A binder for this site must cover exposed hydrophobic side chains while accommodating the lysines, polar side chains and backbone groups that lie among them. Burying nonpolar surface is generally favorable, but a polar group that loses its water needs a new partner. The target is a DUF2187 domain-containing protein from Lactobacillaceae, possibly a single domain of it, and the binder is a 125-residue nanobody.

Target sequence: MMSETANQNSARNNAPIEVSKLGQPFKKDTHVTFIFHRHHFSGIVEKQLKNSAIIDFDQKFSQSNTAQELKQKVVISYSKLKLAK

Starting nanobody: QVQLVESGGGLVQAGGSLRLSCAASGSLSSFQYVGWYRQAPGKQRELVAAIIDDSYTRYADSVKGRFTISRGNAKNTVYLQMNSLSVEDTAVYYCAASREAVFLGRALSSGDDYWGQGTQVTVSS

In silico complex, binder last:
């Protein structure tokens, strides 16, 4: 969660994050591609941060060693993301 | 390159507190991910807490509400405040930094990963 309930440690995570200019094309739910450890992957933007996005790996990668080791999520700088078709 | 050195570990009674420090030989501001991991005897290394993209924090479920990760003013130091410690928190604690990846529940695996040598935390009953 997803909880909207604030506590002292989570209040700062609920503050608006000012997304940098490079991040404007990569809004939540955007399909993206990226390279990680010399392999091509794709995924969906879960959350924008200032200079990077949290990406959920696409289902086709869910059984890969990489996605399993990263628990299906990875953070990638906007400069290394591309929009998927 | 950067070197990471942990300090602040030791022996503490259950219910007590410790503050771990991680000092870097250079600025951590270029790293997308700075965090703390721990490895208990007989267990795999696990994520404890991380700061992602300079401001967004994540915590393992087992430490939420008890542990707080924070940065120092000069951005070359990261702290882990550990309150309400129990024997299950006994482990070697490692500071880690990475430029490109989030490791939600396991060790960093990019070529730009940096690790400290670890500091022992032992919680007695």
């Amino acid at each position: 969660m997803m909880s909207e309930t604030a506590n002292q440690n989570s209040a700062r995570n609920n503050a608006p994050i000012e997304v940098s200019k490079l991040g404007q094309p990569f809004k939540k739910d955007t399909h993206v591609t990226f390279i990680f450890h010399r392999h091509h992957f794709s995924g969906i933007v879960e959350k924008q941060l200032k200079n990077s996005a949290i990406i959920d790996f696409d289902q086709k990668f869910s059984q890969s060693n990489t996605a399993q080791e990263l628990k299906q999520k990875v953070v990638i700088s906007y400069s290394k993301l591309k929009l998927a078709k | 390159q950067v070197q990471l050195v942990e300090s602040g570990g030791g022996l503490v009674q259950a219910g007590g507190s410790l503050r771990l420090s991680c000092a870097a030989s250079g600025s951590l501001s270029s790293f997308q991910y700075v965090g703390w991991y721990r490895q208990a005897p007989g267990k795999q290394r696990e994520l404890v807490a991380a700061i992602i993209d300079d401001s967004y924090t994540r915590y393992a479920d087992s430490v939420k509400g008890r542990f707080t990760i924070s940065r120092g003013n000069a951005k070359n130091t990261v702290y882990l405040q550990m309150n309400s410690l129990s024997v299950e928190d006994t482990a070697v604690y490692y500071c880690a930094a990475s430029r490109e990846a989030v490791f939600l529940g396991r060790a960093l695996s990019s070529g730009d990963d940096y690790w400290g040598q670890g500091t022992q935390v032992t919680v007695s009953s």

All structures and binding effects described here are computed predictions, not experimental measurements. Numbering runs sequentially along each chain rather than following an antibody scheme, and every mutation is in the binder.

At the start, the binder's CDR2 loop lies against the target segment from Lys47 to Ile54. CDR3 reaches target Phe36, Leu70 and Val75 and forms salt bridges with target Glu69 and Lys80.

The first trial combines Asp53 to Glu, Tyr56 to Ile and Leu104 to Pro, and is predicted to impair binding. Asp53 originally hydrogen-bonds to the backbone of target Lys50, Asn51 and Ser52, and to that serine's side chain. Tyr56 rests against target Lys47, Leu49 and Ile54, while Leu104 only grazes the surface. The variant cannot be placed reliably, so its new contacts are unknown, and the starting design remains the current lead.

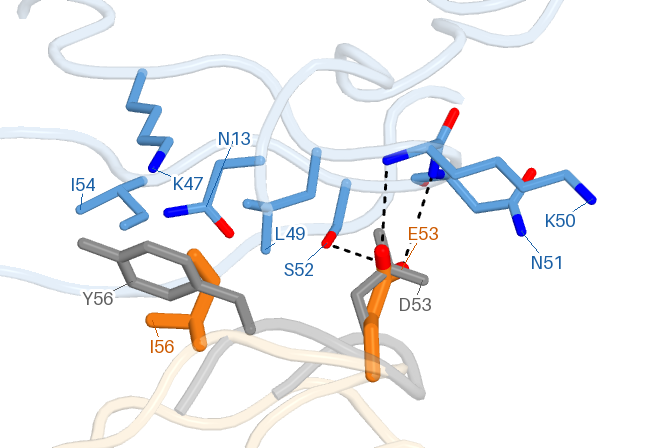
Asp53 to Glu and Tyr56 to Ile, with old side chains gray, new ones orange, and target residues including Lys47, Leu49 and Ser52 blue. Only one of the repeated predictions is pictured each time, with dashes for its possible hydrogen bonds; some don't hold up in repeat predictions, and the text doesn't count them.

Ile52 to Trp, Asp53 to Arg and Ser110 to Thr together likely make a far poorer binder than the current lead. Ile52 lies against target Leu49 and Val75, whereas Ser110 has no stable contact. No dependable pose emerges. Tryptophan may crowd the site, and arginine reverses the charge that faces the target backbone.

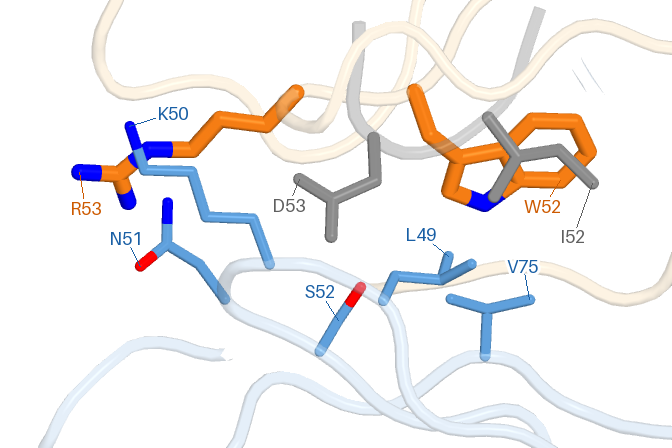
Asp53 to Arg and Ile52 to Trp near target Leu49, Asn51 and Val75.

With Gln32 to Thr, Asp53 to Tyr and Tyr56 to Glu, predicted binding worsens sharply. Gln32, in CDR1, hydrogen-bonds to target Ser77, so this trial replaces three contacting residues at once. The resulting pose is uncertain, and their effects cannot be separated.

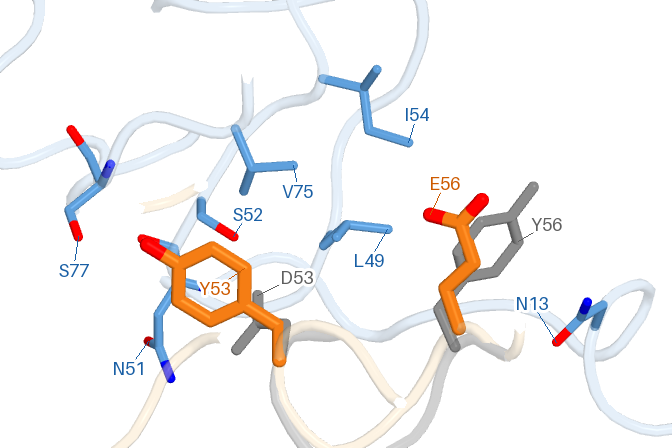
Asp53 to Tyr and Tyr56 to Glu, overlaid on the earlier pose, near target Leu49, Ser52 and Ile54.

For Asp53 to Tyr, Val102 to Tyr and Leu104 to Asn, the computed result is a large loss of binding. Val102 sits against target Val75 in the current lead. Two compact contact residues become bulky rings, which may not fit, although the variant's placement is too doubtful to show this.

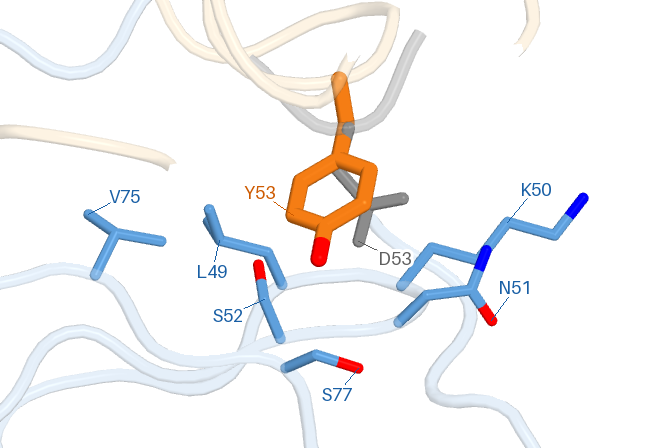
Asp53 to Tyr beside target Lys50, Asn51 and Ser52.

The binder bearing Asp53 to Arg, Thr57 to Val and Ser109 to Asn is expected to stick far less well than the current lead. Thr57 hydrogen-bonds to target Asn13, and the Ser109 backbone to target His37. Valine keeps threonine's shape but lacks its hydroxyl. With the aspartate also gone and no trustworthy pose, the cause remains open.

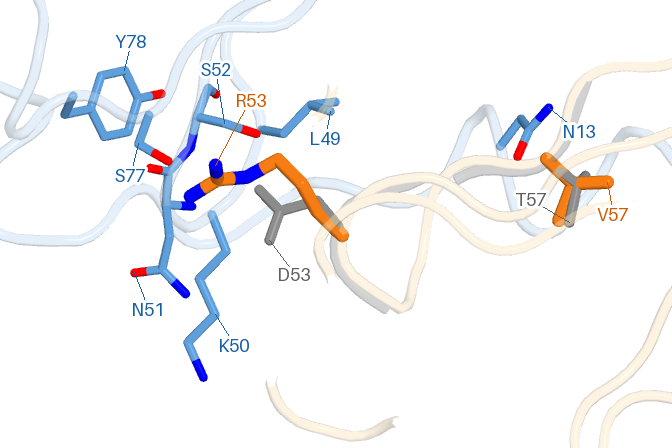
Asp53 to Arg and Thr57 to Val, overlaid on the earlier pose, near target Asn13, Asn51 and Ser52.

Combining Tyr56 to Leu, Ala101 to Tyr and Ser109 to Phe leaves predicted binding about where it is. Leu56 retains only target Leu49 of the tyrosine's partners, Tyr101 keeps target Phe36 and adds Ile76, and Phe109 merely brushes target His37. As the pose shifts, binder Ile52 leaves target Leu49 and binder Arg106 loses its salt bridge to target Glu69. Gains and losses may cancel, and the mutations are not kept.

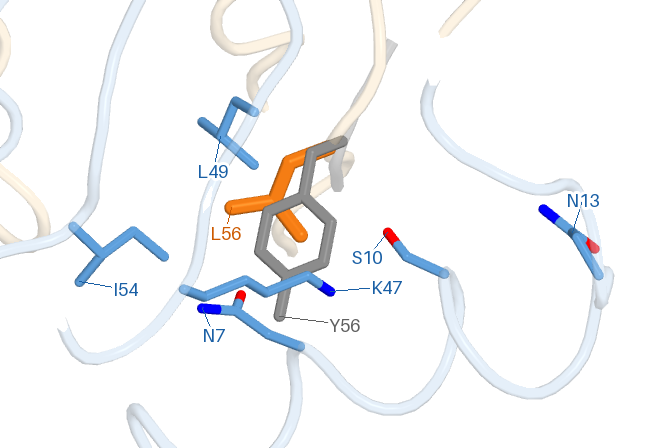
Tyr56 to Leu near target Lys47, Leu49 and Ile54.

Gln32 to Leu, Asp54 to Gly and Leu104 to Met likely make a better binder. Position 32 trades its hydrogen bond to target Ser77 for nonpolar contact with target Val75, Met104 settles against target Lys71, and position 54 has no lasting contact before or after. In the shifted pose, binder Phe103 gains target Lys73, while binder Ile52 loses target Leu49 and binder Glu100 its salt bridge to target Lys80. The new packing may outweigh those losses, though no single mutation can be credited. All three enter the current lead.

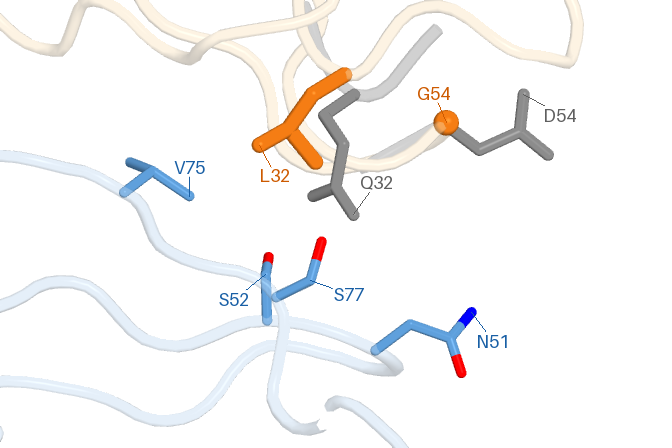
Gln32 to Leu and Asp54 to Gly near target Asn51, Val75 and Ser77.

With Arg58 to Asn, Phe103 to Met and Ser109 to Gly, predicted binding improves. Phe103 lies against target Ile54, Lys73 and Val75, yet Met103 only skims target Leu70 and Val75 as the pose moves. Gly109 gives up a faint contact with target His37, and position 58 makes no steady contact in either form. The contacts do not explain the gain. All three mutations are carried forward.

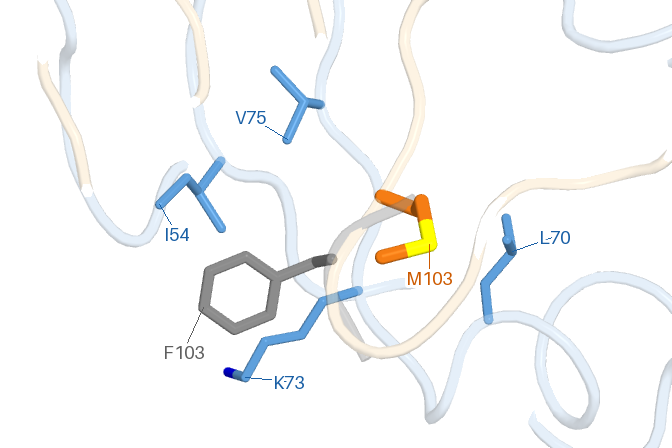
Phe103 to Met among target Ile54, Leu70, Lys73 and Val75.

For Gly111 to Pro, the computed result is a loss of binding relative to the current lead. Neither residue holds a contact with the target. Proline restricts the backbone far more than glycine does, so an altered CDR3 shape is a possible cause.

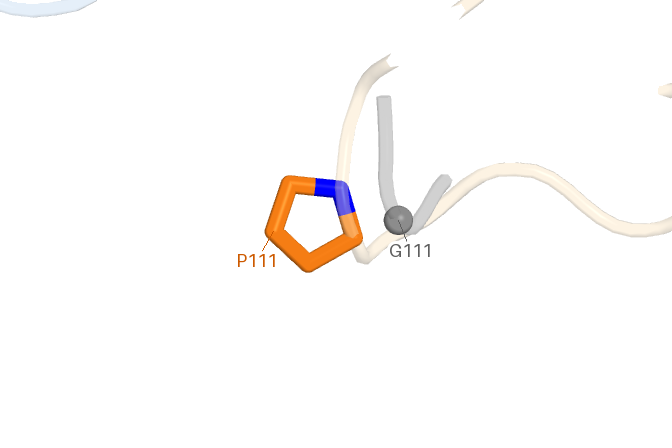
Gly111 to Pro, with no target residue close enough to draw.

The binder bearing Ser55 to Tyr is expected to stick less well than the current lead. Serine lightly touches target Arg12 and Asn13, whereas tyrosine presses against target Ile17 and Leu49. The pose also shifts, suggesting that making room for the ring costs more than its contacts return.

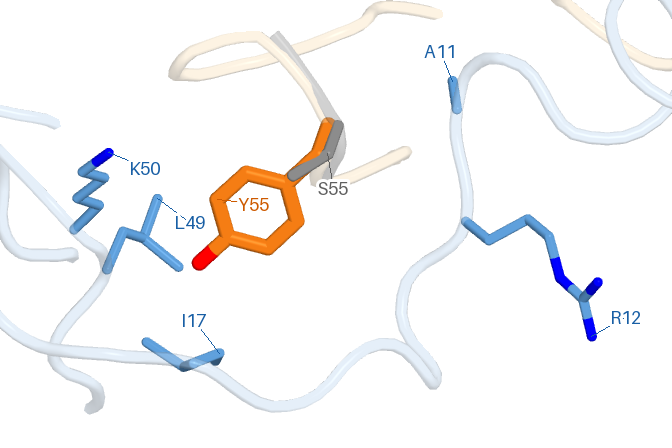
Ser55 to Tyr, with the old binder overlaid on the new pose, near target Arg12, Ile17 and Leu49.

Combining Asp53 to Asn, Ser55 to Ile and Val102 to Ala is predicted to impair binding severely. Asparagine matches aspartate's size but lacks its charge, and alanine shortens a side chain that now rests on target Phe36. These changes or the added bulk at 55 could matter, but there is no reliable pose to distinguish them.

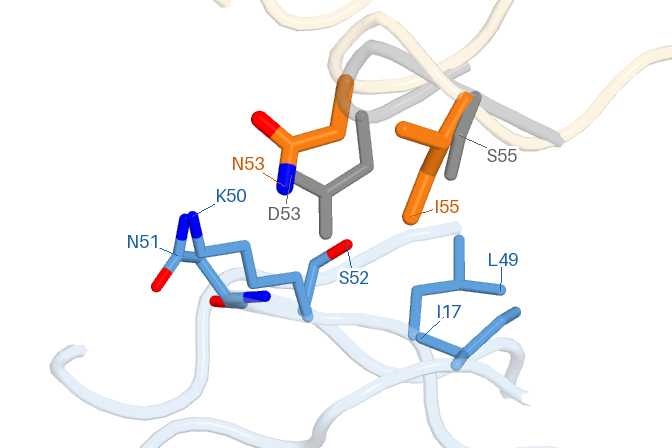
Asp53 to Asn and Ser55 to Ile, overlaid on the earlier pose, near target Ile17, Leu49 and Asn51.

Leu32 to Lys, Thr57 to Ser and Met103 to Pro likely make a far poorer binder. Lys32 hydrogen-bonds to target Ser77 and Pro103 meets target Leu70, both replacing glancing contacts. Ser57, however, loses threonine's packing against target Arg12 and its hydrogen bonds to target Asn13, and binder Tyr56 also parts from that asparagine. Keeping a hydroxyl is not enough to preserve these contacts in this combination.

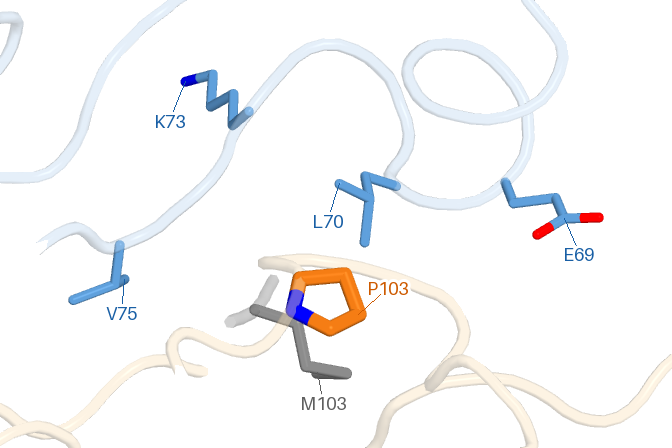
Met103 to Pro near target Leu70, Lys73 and Val75.

With Tyr33 to Leu, predicted binding improves. Neither side chain makes a stable contact with the target, so any explanation is indirect. The smaller residue may let neighboring loops settle more favorably. Leu33 joins the current lead.

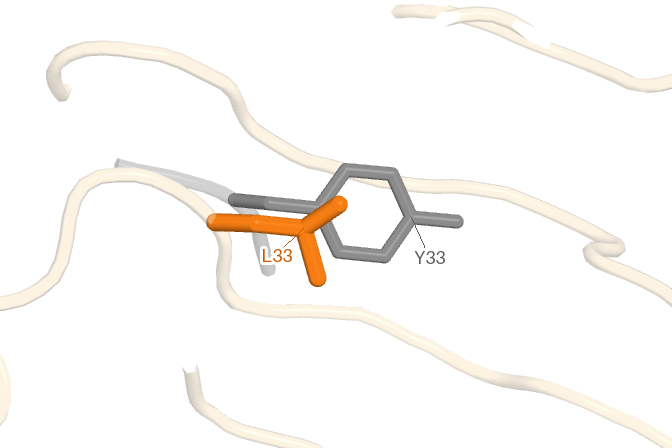
Tyr33 to Leu, with no target residue close enough to draw.

For Met103 to Glu, the computed result is a large loss of binding. In the current lead, methionine nestles against target Ile54, Lys73 and Val75, whereas glutamate lies against target Leu70 and Lys71 in a shifted pose. Binder Ala101 gains target Phe36 but loses its backbone hydrogen bond with target Val75, and binder Val102 and Met104 lose target Leu70 and Lys71, respectively. A carboxylate is costly to bury on a largely nonpolar patch, which plausibly displaces the loop.

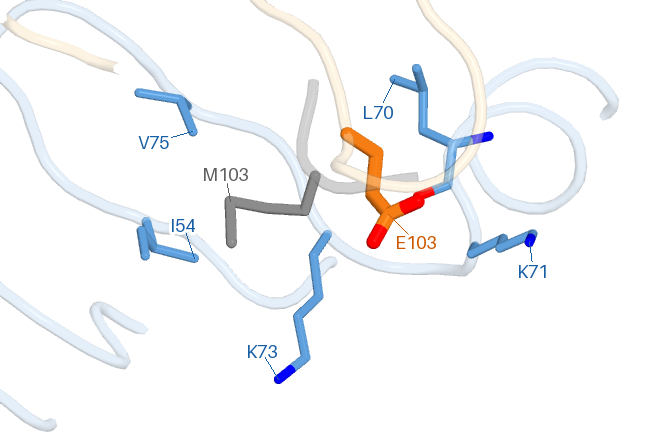
Met103 to Glu among target Ile54, Leu70, Lys71 and Val75.

The binder bearing Tyr56 to Asn is expected to stick far less well than the current lead. Tyrosine spans target Asn13, Lys47, Leu49 and Ile54. Asparagine packs against only the leucine, although it hydrogen-bonds to the lysine. That bond apparently cannot replace broad coverage. Since leucine at 56 is tolerated in an earlier combination, nonpolar bulk may matter more than the ring itself.

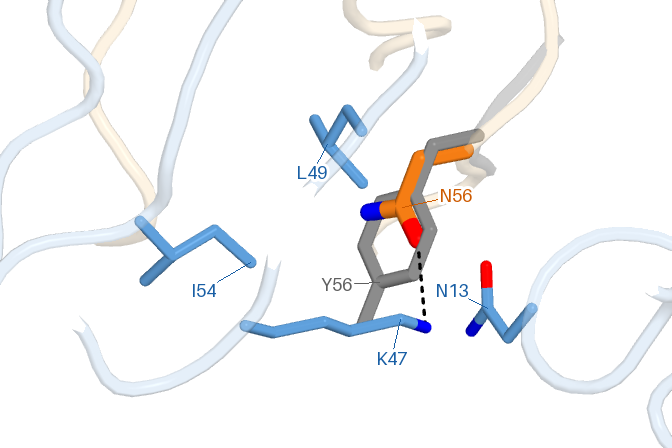
Tyr56 to Asn beside target Asn13, Lys47, Leu49 and Ile54.

Combining Tyr56 to Ala, Ala101 to Tyr and Val102 to Trp is predicted to weaken binding greatly. Ala56 scarcely reaches the target, Tyr101 touches target Val75 without the backbone hydrogen bond, and position 102 moves from target Leu70 to Phe36. The shifted pose brings binder Asp53 against target Lys50 but costs binder Thr57 and Met103 some of their contacts. Larger rings in CDR3 do not appear to compensate for the one removed from CDR2.

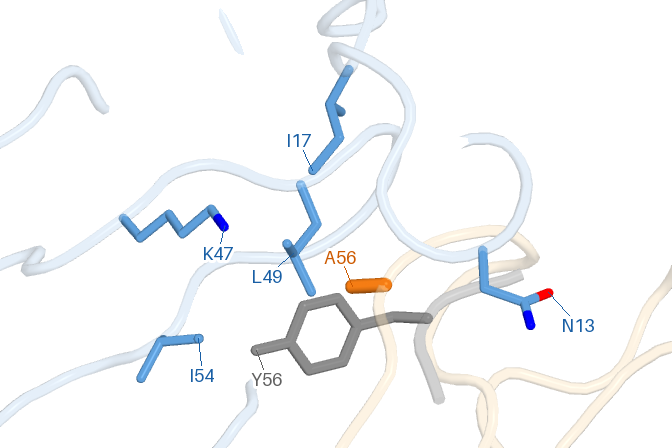
Tyr56 to Ala near target Asn13, Lys47, Leu49 and Ile54.

Asp53 to Glu on its own likely makes a far poorer binder. Glutamate keeps the hydrogen bonds to target Lys50, Asn51 and Ser52, and even adds one to the asparagine's side chain, while binder Leu32 loses target Val75. These contacts hardly account for so large a loss. The extra methylene may strain a closely fitted arrangement, implying that length matters even when charge is conserved.

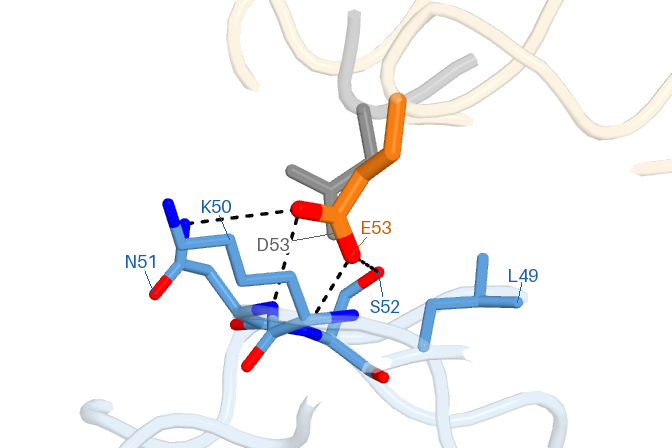
Asp53 to Glu beside target Leu49, Lys50, Asn51 and Ser52.

With Asp53 to Val, Thr57 to Asn and Gly109 to Tyr, predicted binding falls steeply. Valine's side chain cannot accept the hydrogen bonds that aspartate does, and the other mutations alter the partner of target Asn13 and add bulk near target His37. The pose is too uncertain to divide the blame.

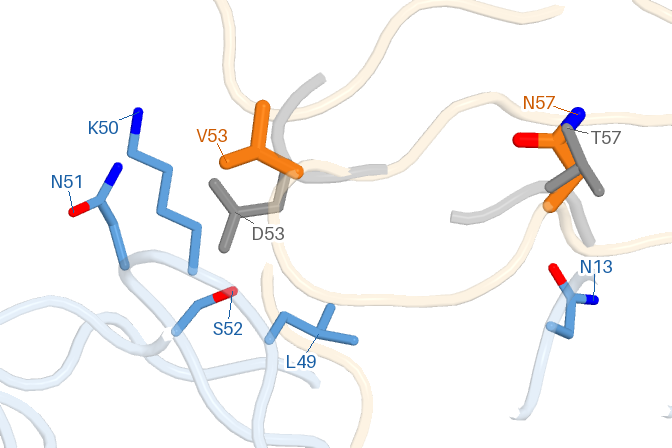
Asp53 to Val and Thr57 to Asn, overlaid on the earlier pose, near target Asn13, Asn51 and Ser52.

For Leu32 to Val, Tyr56 to Ser and Ala101 to Val, the computed result is a large loss of binding. Leu32 and Ala101 both contact target Val75 in the current lead, and Tyr56 covers the patch around target Leu49. The variant has no well-defined pose, but its outcome agrees with those of other small residues at 56.

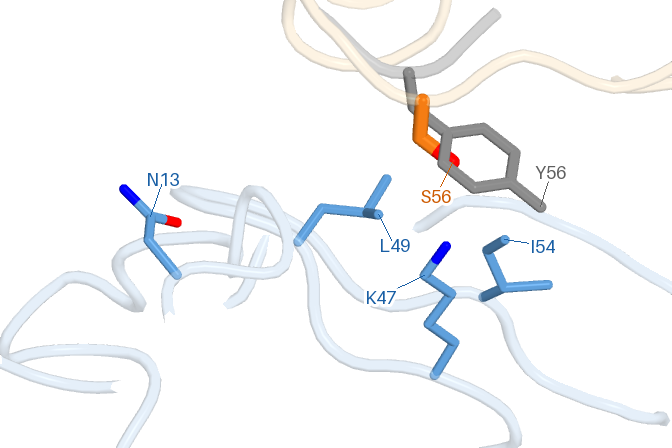
Tyr56 to Ser near target Asn13, Lys47, Leu49 and Ile54.

The best design overall carries Gln32 to Leu, Tyr33 to Leu, Asp54 to Gly, Arg58 to Asn, Phe103 to Met, Leu104 to Met and Ser109 to Gly. It is predicted to bind far better than the starting nanobody, and its interface is modelled with confidence.

Final sequence: QVQLVESGGGLVQAGGSLRLSCAASGSLSSFLLVGWYRQAPGKQRELVAAIIDGSYTNYADSVKGRFTISRGNAKNTVYLQMNSLSVEDTAVYYCAASREAVMMGRALGSGDDYWGQGTQVTVSS

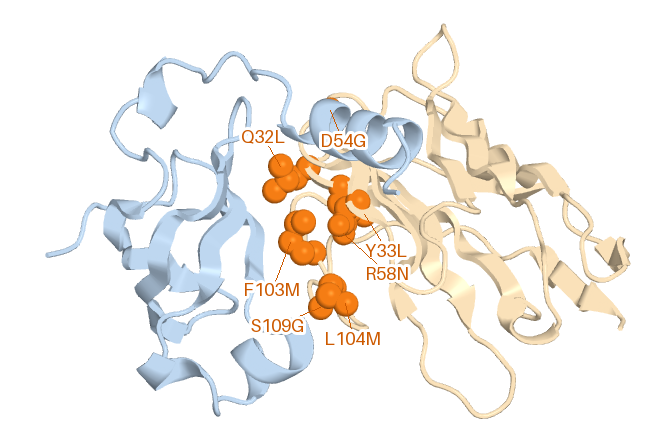
The final complex, with the target pale blue, the binder pale orange and side chains that differ from the start as orange spheres.

The predictions favor a binder anchored through CDR2. Asp53 offers a short carboxylate to the backbone of target Lys50, Asn51 and Ser52, and every variant that replaces it fares worse, although only glutamate is tested alone. Position 56 favors a large side chain with ample nonpolar surface, such as tyrosine, over target Leu49 and Ile54. Nearby, Thr57 hydrogen-bonds to target Asn13.

The predictions also favor nonpolar cover around target Val75, supplied by binder Leu32, Ile52, Ala101 and Met103, with Ala101 adding a backbone hydrogen bond. Binder Val102 and Met104 extend the packing to target Leu70 and Lys71, and binder Glu100 hydrogen-bonds to target His37. Away from direct contact, leucine is preferred to tyrosine at 33, and glycine to proline at 111. The changes to avoid are replacing Asp53, placing a small residue at 56, putting a negative charge at 103 and enlarging 55 to tyrosine, even when the mutation offers a new contact.